An exposed strand edge poses an awkward chemical problem: its backbone offers hydrogen bonds, while the side chains around it mix greasy patches with charges that are costly to take out of water. The site on this ADP-ribose pyrophosphatase from Paracoccaceae presents such strands, flanked by loops, to a 63-residue minibinder. Every structure and binding outcome described here is a computational prediction, not a measurement.

Target sequence: MMANRVVVEHKINADTVYRFPESACLACLTEVGQIILVRQFRSVHDIETIELPGGKIMDGEAPAEAASREFMEETGLEASQPKHLFTLDMDLSVSIHKTHVFVAWATIPPHVSGRVVLISLGDALAKINCGAITHAPTVAAIERLASNKGAFTNS

Starting binder: MSVIDLDELSDEEFEEFLRQHGVTPTVRRRQVGNRTIKDITNLPPDQTAEEVLAIIFGRAAAQ

Folding the sequences together gives this model.
């Protein structure tokens, strides 16, 4: 007899909630007000994105520490001490997944990783408007910083 | 055709289901009131919450 392959459909329960590790990311600005972003490949979407540096918070790590660590790992740059900007719930229906967003400053050396993208907040807004930047924490950070630009520059 | 109720799987069986679909987290179930919470931890750096949710809520590709 041919092997029976059971086509597995699965049932989900509307009352079940999935909790994920929290994430932290860093909206880091240069002395001239450019935002420091990174190119990421996102397999779910099969595209390269432009996003804030960031990632999962490790056990025993504070969110600000995670933001700084991920920033250094992804850019090779040292940032100033992060200040909390806001925290997002990434989904309000079926999962618990918080992302903490911080702001900081960095000085750009003469040579940086090719993964790093440096753009003005105005150019970042243009990329949001045309759909080139779609990552929710990244969009939220750029919009907040652009609306409060005087509050975050040379303070 | 059989239908698998993901909530009837033990944590280890749910981990195996996820592994068969390409992600390898640790799963721990707990009950909070009338809600079941499945804590998804120890995802490798290259596996995301979005991938796990796609497997749970999307139909896996027919094989």
């Amino acid at each position: 007899m041919m092997a029976n392959r059971v086509v597995v459909e699965h049932k989900i329960n509307a009352d079940t909630v999935y909790r994920f590790p929290e994430s932290a990311c860093l909206a880091c600005l240069t002395e001239v007000g450019q935002i420091i972003l990174v190119r990421q490949f996102r397999s779910v979407h099969d595209i390269e994105t432009i996003e804030l540096p960031g990632g999962k918070i490790m056990d025993g790590e504070a969110p600000a520490e995670a933001a700084s660590r991920e920033f250094m790992e992804e850019t090779g740059l040292e940032a100033s001490q992060p200040k909390h900007l806001f925290t997002l719930d990434m989904d309000l229906s079926v999962s618990i997944h918080k992302t903490h967003v911080f702001v900081a400053w960095a000085t750009i050396p003469p040579h940086v990783s090719g993964r790093v993208v440096l753009i003005s907040l105005g150019d970042a807004l243009a990329k949001i408007n045309c759909g080139a930047i779609t990552h929710a924490p990244t969009v939220a950070a750029i919009e907040r910083l652009a609306s409060n630009k005087g509050a975050f520059t040379n303070s | 055709m059989s239908v698998i109720d993901l909530d009837e799987l033990s944590d280890e069986e749910f981990e195996e289901f996820l592994r068969q679909h390409g992600v390898t987290p640790t799963v721990r179930r707990r009950q909070v009131g009338n809600r079941t919470i499945k804590d998804i931890t120890n995802l490798p750096p290259d596996q995301t919450a979005e991938e796990v949710l796609a497997i749970i809520f999307g139909r896996a590709a027919a094989q």

In the starting model, the binder's first strand pairs with target E9 and K11, its third strand pairs with target V17 and R19, and its second helix lies over target Y18 and F20. Each candidate makes replacements in the incumbent, the best binder so far, and is compared with it.

How does predicted affinity change with F57->R?

Prediction: It rises. In the second helix, F57 rests against target I12, Y18 and V94. Arginine gives up I12 and Y18 but keeps V94, adding a salt bridge to target D91 and a hydrogen bond to target S93. The likely advantage is that its hydrocarbon stem still packs while its charged tip satisfies polar groups that a phenyl ring cannot. This candidate becomes the incumbent.

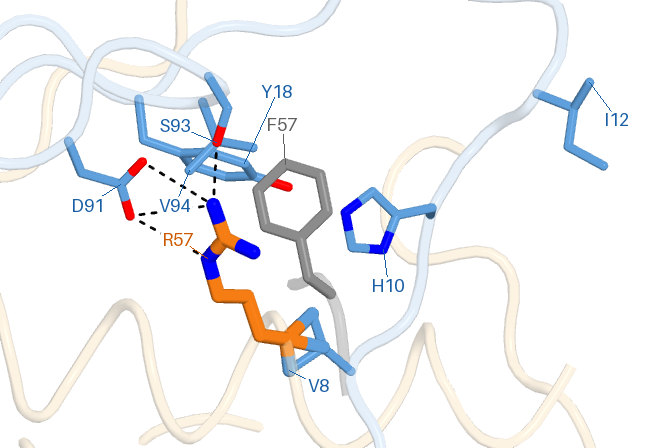
F57->R near target Y18, D91, S93 and V94, with the old side chain gray, the new one orange and target residues blue. Only one of the repeated predictions is pictured each time, with dashes for its possible hydrogen bonds; the text follows the consensus of the predictions, so the two can differ.

Does the V23->F + D39->A candidate gain or lose affinity against the incumbent?

Prediction: It loses a great deal, and the complex cannot be modelled with confidence. Loop residue V23 only grazes target V44, while D39, in the third strand, forms a salt bridge with target R19. Alanine cannot make that bridge, and phenylalanine may crowd the loop, but their effects cannot be separated. Neither is kept.

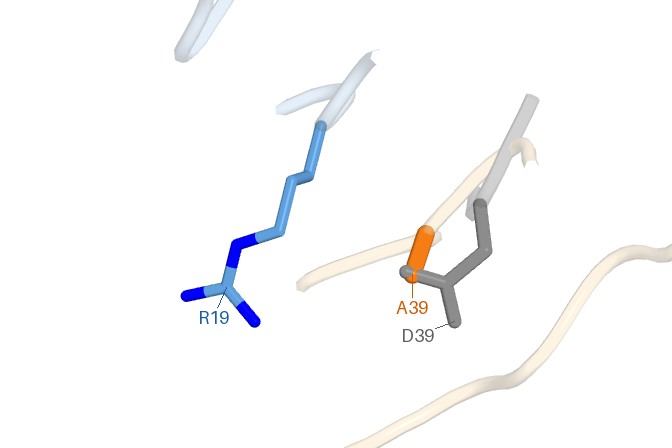
D39->A beside target R19.

If I introduce V3->F + L53->M, does binding go down?

Prediction: No, it holds about steady. Position 3, in the first strand, leans on target E9 with either side chain. In the second helix, methionine retains leucine's contacts with target Y18, F20 and S95 but drops D91 and V94. Both positions stay hydrophobic, which may explain the tolerance. The incumbent stands.

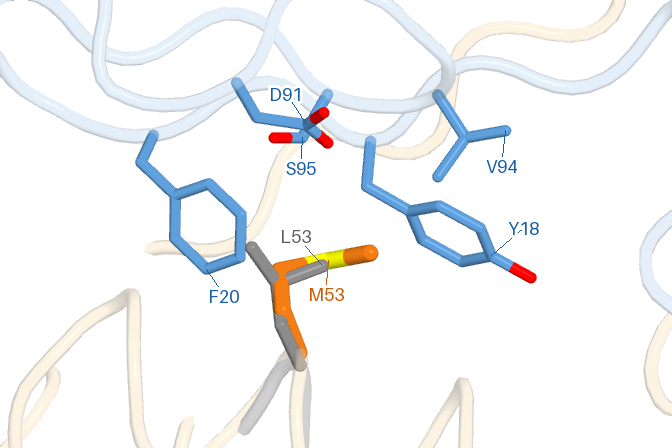
L53->M among target Y18, F20, D91, V94 and S95.

Does E51->K raise, lower or preserve binding?

Prediction: It lowers it. This second-helix position lies against target V44 before and after, though binder D5, T36 and I55 lose packing elsewhere. The local contact does not explain the decline, but a positive charge may be unwelcome near target R42. E51 stays.

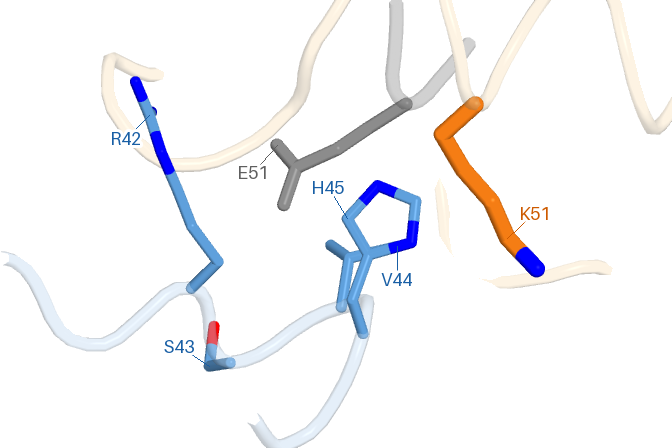
E51->K beside target R42, S43, V44 and H45.

What happens to predicted affinity with E51->V + A60->G?

Prediction: It falls. Valine still meets target V44, while glycine loses the faint touch that loop residue A60 makes on target H10. Binder I55 and R57 also lose packing. Valine is uncharged, so repulsion cannot be the whole story at position 51. Glutamate itself may be valuable, although the flexible glycine could share the blame. Both are dropped.

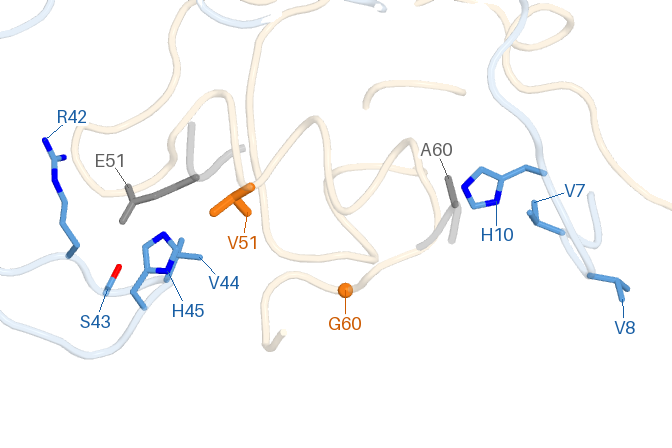
E51->V + A60->G with target H10, R42 and V44.

Is affinity gained or lost with F14->A?

Prediction: Much of it is lost. F14, in the first helix, packs against target Y18, whereas alanine makes no lasting contact. Binder D7 picks up a hydrogen bond to that tyrosine, evidently without compensating. This lone replacement suggests that the ring matters, as a partner for Y18 and perhaps as support for the binder's fold. F14 is retained.

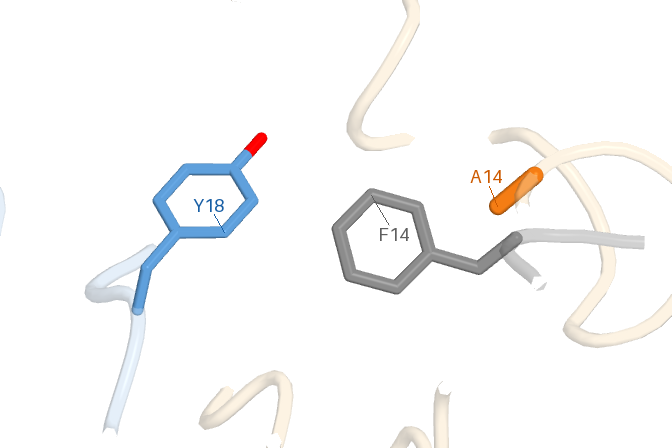
F14->A opposite target Y18.

Would binding drop with I4->K + A62->I?

Prediction: No, it stays roughly level. In this incumbent's model, first-strand I4 merely brushes target E9, and lysine has no persistent partner. Near the binder's tail, isoleucine just reaches target R5 and V6, where alanine had no stable contact. Little seems to be given up or gained, and the incumbent is unchanged.

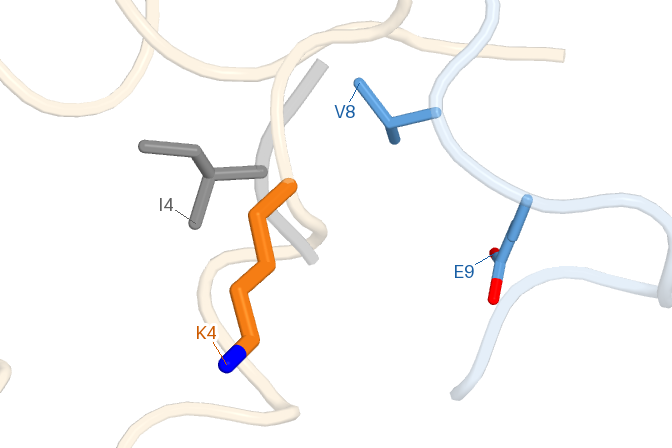
I4->K near target V8 and E9.

Is binding raised, lowered or preserved by A49->I + E51->M?

Prediction: It is lowered. In the second helix, isoleucine keeps alanine's contacts with target F20 and H97 and adds target K56, while methionine stays on target V44. Yet L53, I55 and R57, further along the helix, all lose contacts. Extra bulk at 49 may shift the helix, but removing E51 could be enough, since every candidate lacking it has fared worse. Neither replacement goes forward.

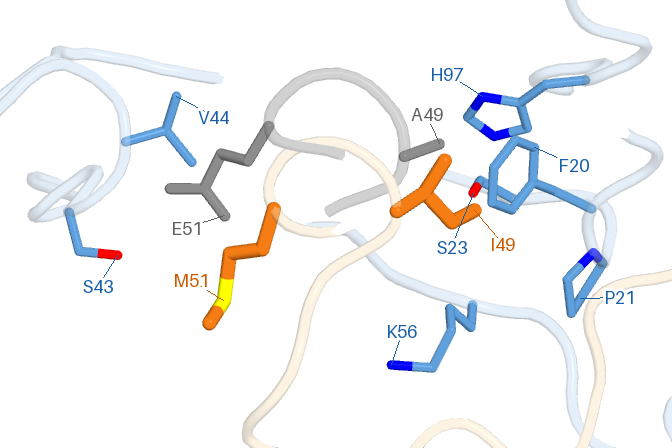
A49->I + E51->M with target F20, V44, K56 and H97.

How does predicted affinity respond to D5->F?

Prediction: It falls. First-strand D5 lies against target K11, a natural partner for an acid. Phenylalanine contacts target E9 instead, and packing by binder T36, I55 and R57 slips. This charged stretch of the target probably suits a small polar side chain better than an oily ring. D5 remains.

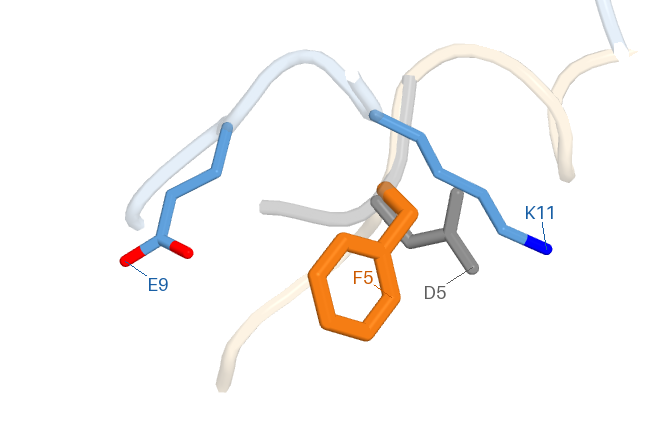
D5->F near target E9 and K11.

Compared with the incumbent, does D46->E + L53->V gain or lose affinity?

Prediction: It gains. Loop position 46 only skims target R42 as either acid. Valine at 53 keeps target F20 but gives up Y18, D91, V94 and S95, while binder L6 gains a backbone hydrogen bond with target K11. A smaller side chain may let the binder settle more comfortably, though neither replacement is tested alone. Both enter the new incumbent.

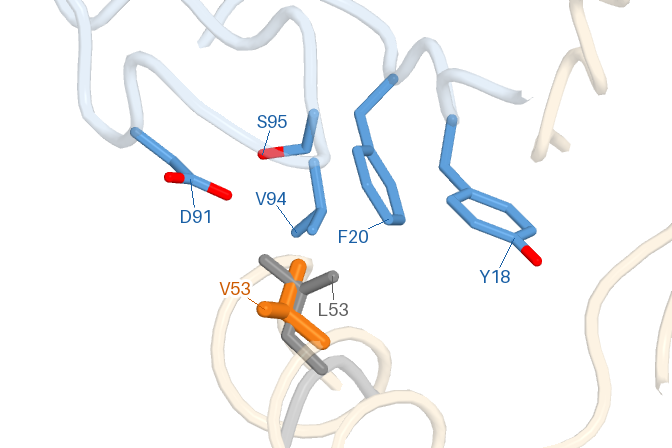
L53->V among target Y18, F20, D91, V94 and S95.

If I make Q20->R + I37->R, does binding go down?

Prediction: Yes, sharply, and no reliable bound arrangement emerges. Q20, in the first helix, scarcely reaches target R5, and third-strand I37 packs on target V17. The replacements put positive charge near target R5 and R19 and remove a branched hydrophobic partner for V17. Either could be responsible, and both are discarded.

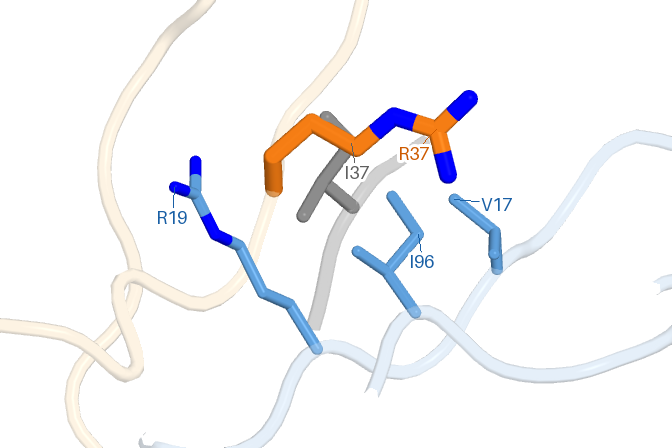
I37->R laid onto the earlier design's pose, with target V17, R19 and I96.

Does I55->Y + A60->M raise, lower or preserve binding?

Prediction: It lowers it greatly, leaving the binder's placement uncertain. I55, in the second helix, packs against target V44 and hydrogen-bonds through its backbone to target H10, while A60 now lightly touches V44. Both new side chains are larger, so crowding is a plausible cause, though no dependable model shows it. The incumbent stays.

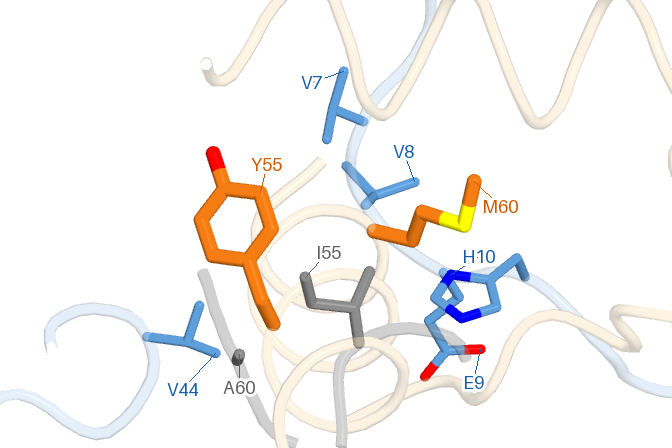
I55->Y + A60->M laid onto the earlier design's pose, with target V8, H10 and V44.

What change in predicted affinity follows V3->H + I4->N?

Prediction: It falls. In the present incumbent, V3 packs along target E9, H10 and K11, and I4 touches H10 and pairs its backbone with E9 and K11. Histidine holds no steady contact, asparagine makes only glancing ones, and the salt bridge from binder D5 to target K11 disappears. Phenylalanine at 3 and lysine at 4 were tolerated in separate candidates, so losing both hydrophobic, strand-favoring residues at once may be what loosens the pairing. Neither is adopted.

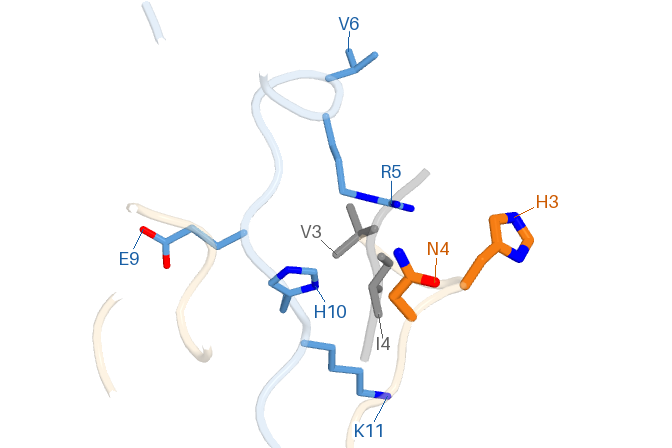
V3->H + I4->N along target E9, H10 and K11.

Does the binder gain or lose affinity with H21->S + D39->R?

Prediction: It loses heavily, and the modelled complex is no longer trustworthy. First-helix H21 has only marginal contact with target V44, as D39 now does with target R19. Arginine at 39 would bring like charges together. Both candidates lacking D39 do very poorly, which hints that the acid matters, but each carries a second replacement. The incumbent holds.

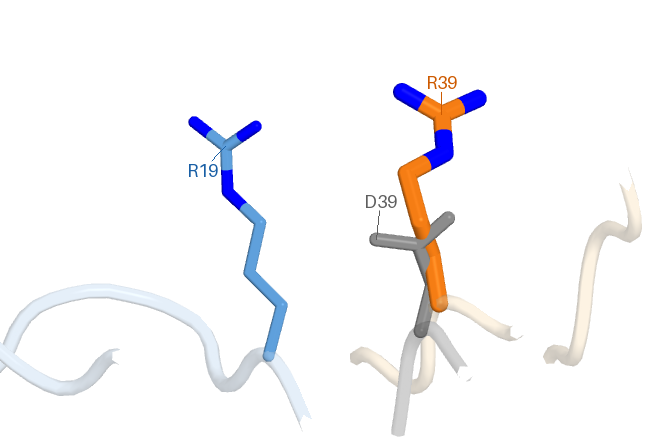
D39->R laid onto the earlier design's pose, beside target R19.

Does binding go down if I introduce R30->E + R57->L?

Prediction: Yes, it drops steeply. In the second strand, glutamate turns a like-charge encounter with target R19 into a salt bridge. Leucine at 57 keeps target V94 but forfeits the bonds to target D91 and S93, and binder E51 loses its hydrogen bonds to the backbone of target S43 and V44. Given the earlier gain from F57->R alone, losing R57 is the likelier cause, and the merit of E30 remains unknown. Both are set aside.

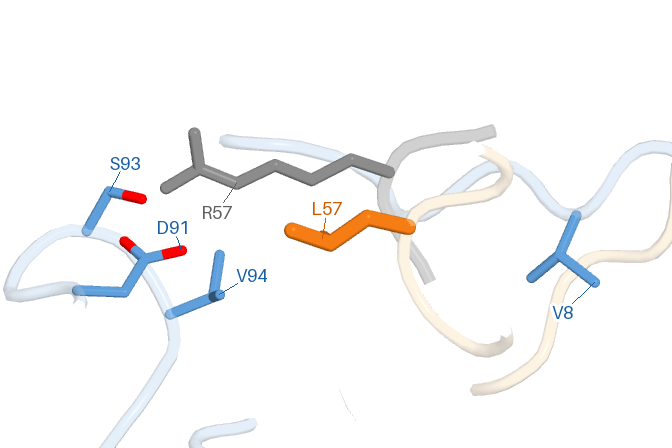
R57->L near target D91, S93 and V94.

Does L43->Y + I55->V raise, lower or preserve binding?

Prediction: It raises it. Loop residue L43 touches only target K56, whereas tyrosine also covers target F20 and P21 and forms a backbone hydrogen bond to K56, as binder P44 and Q47 lose theirs. Valine at 55 stays on target V44 but loses the backbone bond to target H10. Binder D5 trades its salt bridge with target K11 for a hydrogen bond to target N13. The broad ring plausibly suits the phenylalanine and proline surface, though valine may contribute too. Both are kept.

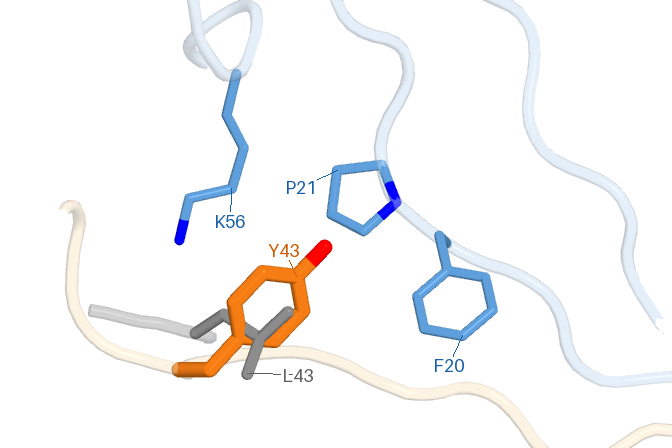
L43->Y against target F20, P21 and K56.

The best design overall carries L43->Y + D46->E + L53->V + I55->V + F57->R. It has a confidently modelled interface and is predicted to bind far better than the start.

Final binder: MSVIDLDELSDEEFEEFLRQHGVTPTVRRRQVGNRTIKDITNYPPEQTAEEVVAVIRGRAAAQ

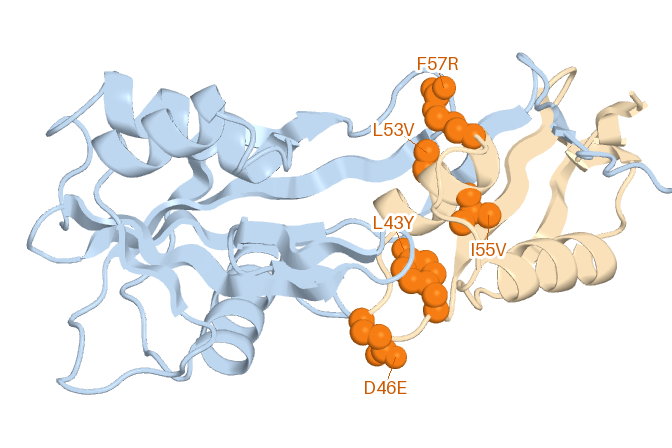
The whole final complex, with the target pale blue, the binder pale orange and side chains that differ from the start as orange spheres.

The predictions favor a binder that pairs backbone with the target at two places: binder I4 and L6 with target E9 and K11, and binder T36, K38 and I40 with target D15, V17 and R19. Around that frame they favor an aromatic ring at 14 for target Y18, arginine at 57 for target D91, S93 and V94, glutamate at 51 by the target's R42 to V44 stretch, and aspartate at 5 near target K11 and N13.

Paired replacements give more tentative support to tyrosine at 43 over target F20 and P21, compact hydrophobic residues at 49, 53 and 55, a hydrophobic residue at 37 for target V17, and an acid at 39 near target R19. The predictions disfavor stripping the ring from 14, making 5, 51 or 57 greasy, putting lysine at 51, adding positive charge near target R19, turning both 3 and 4 polar, and enlarging 55 and 60 together.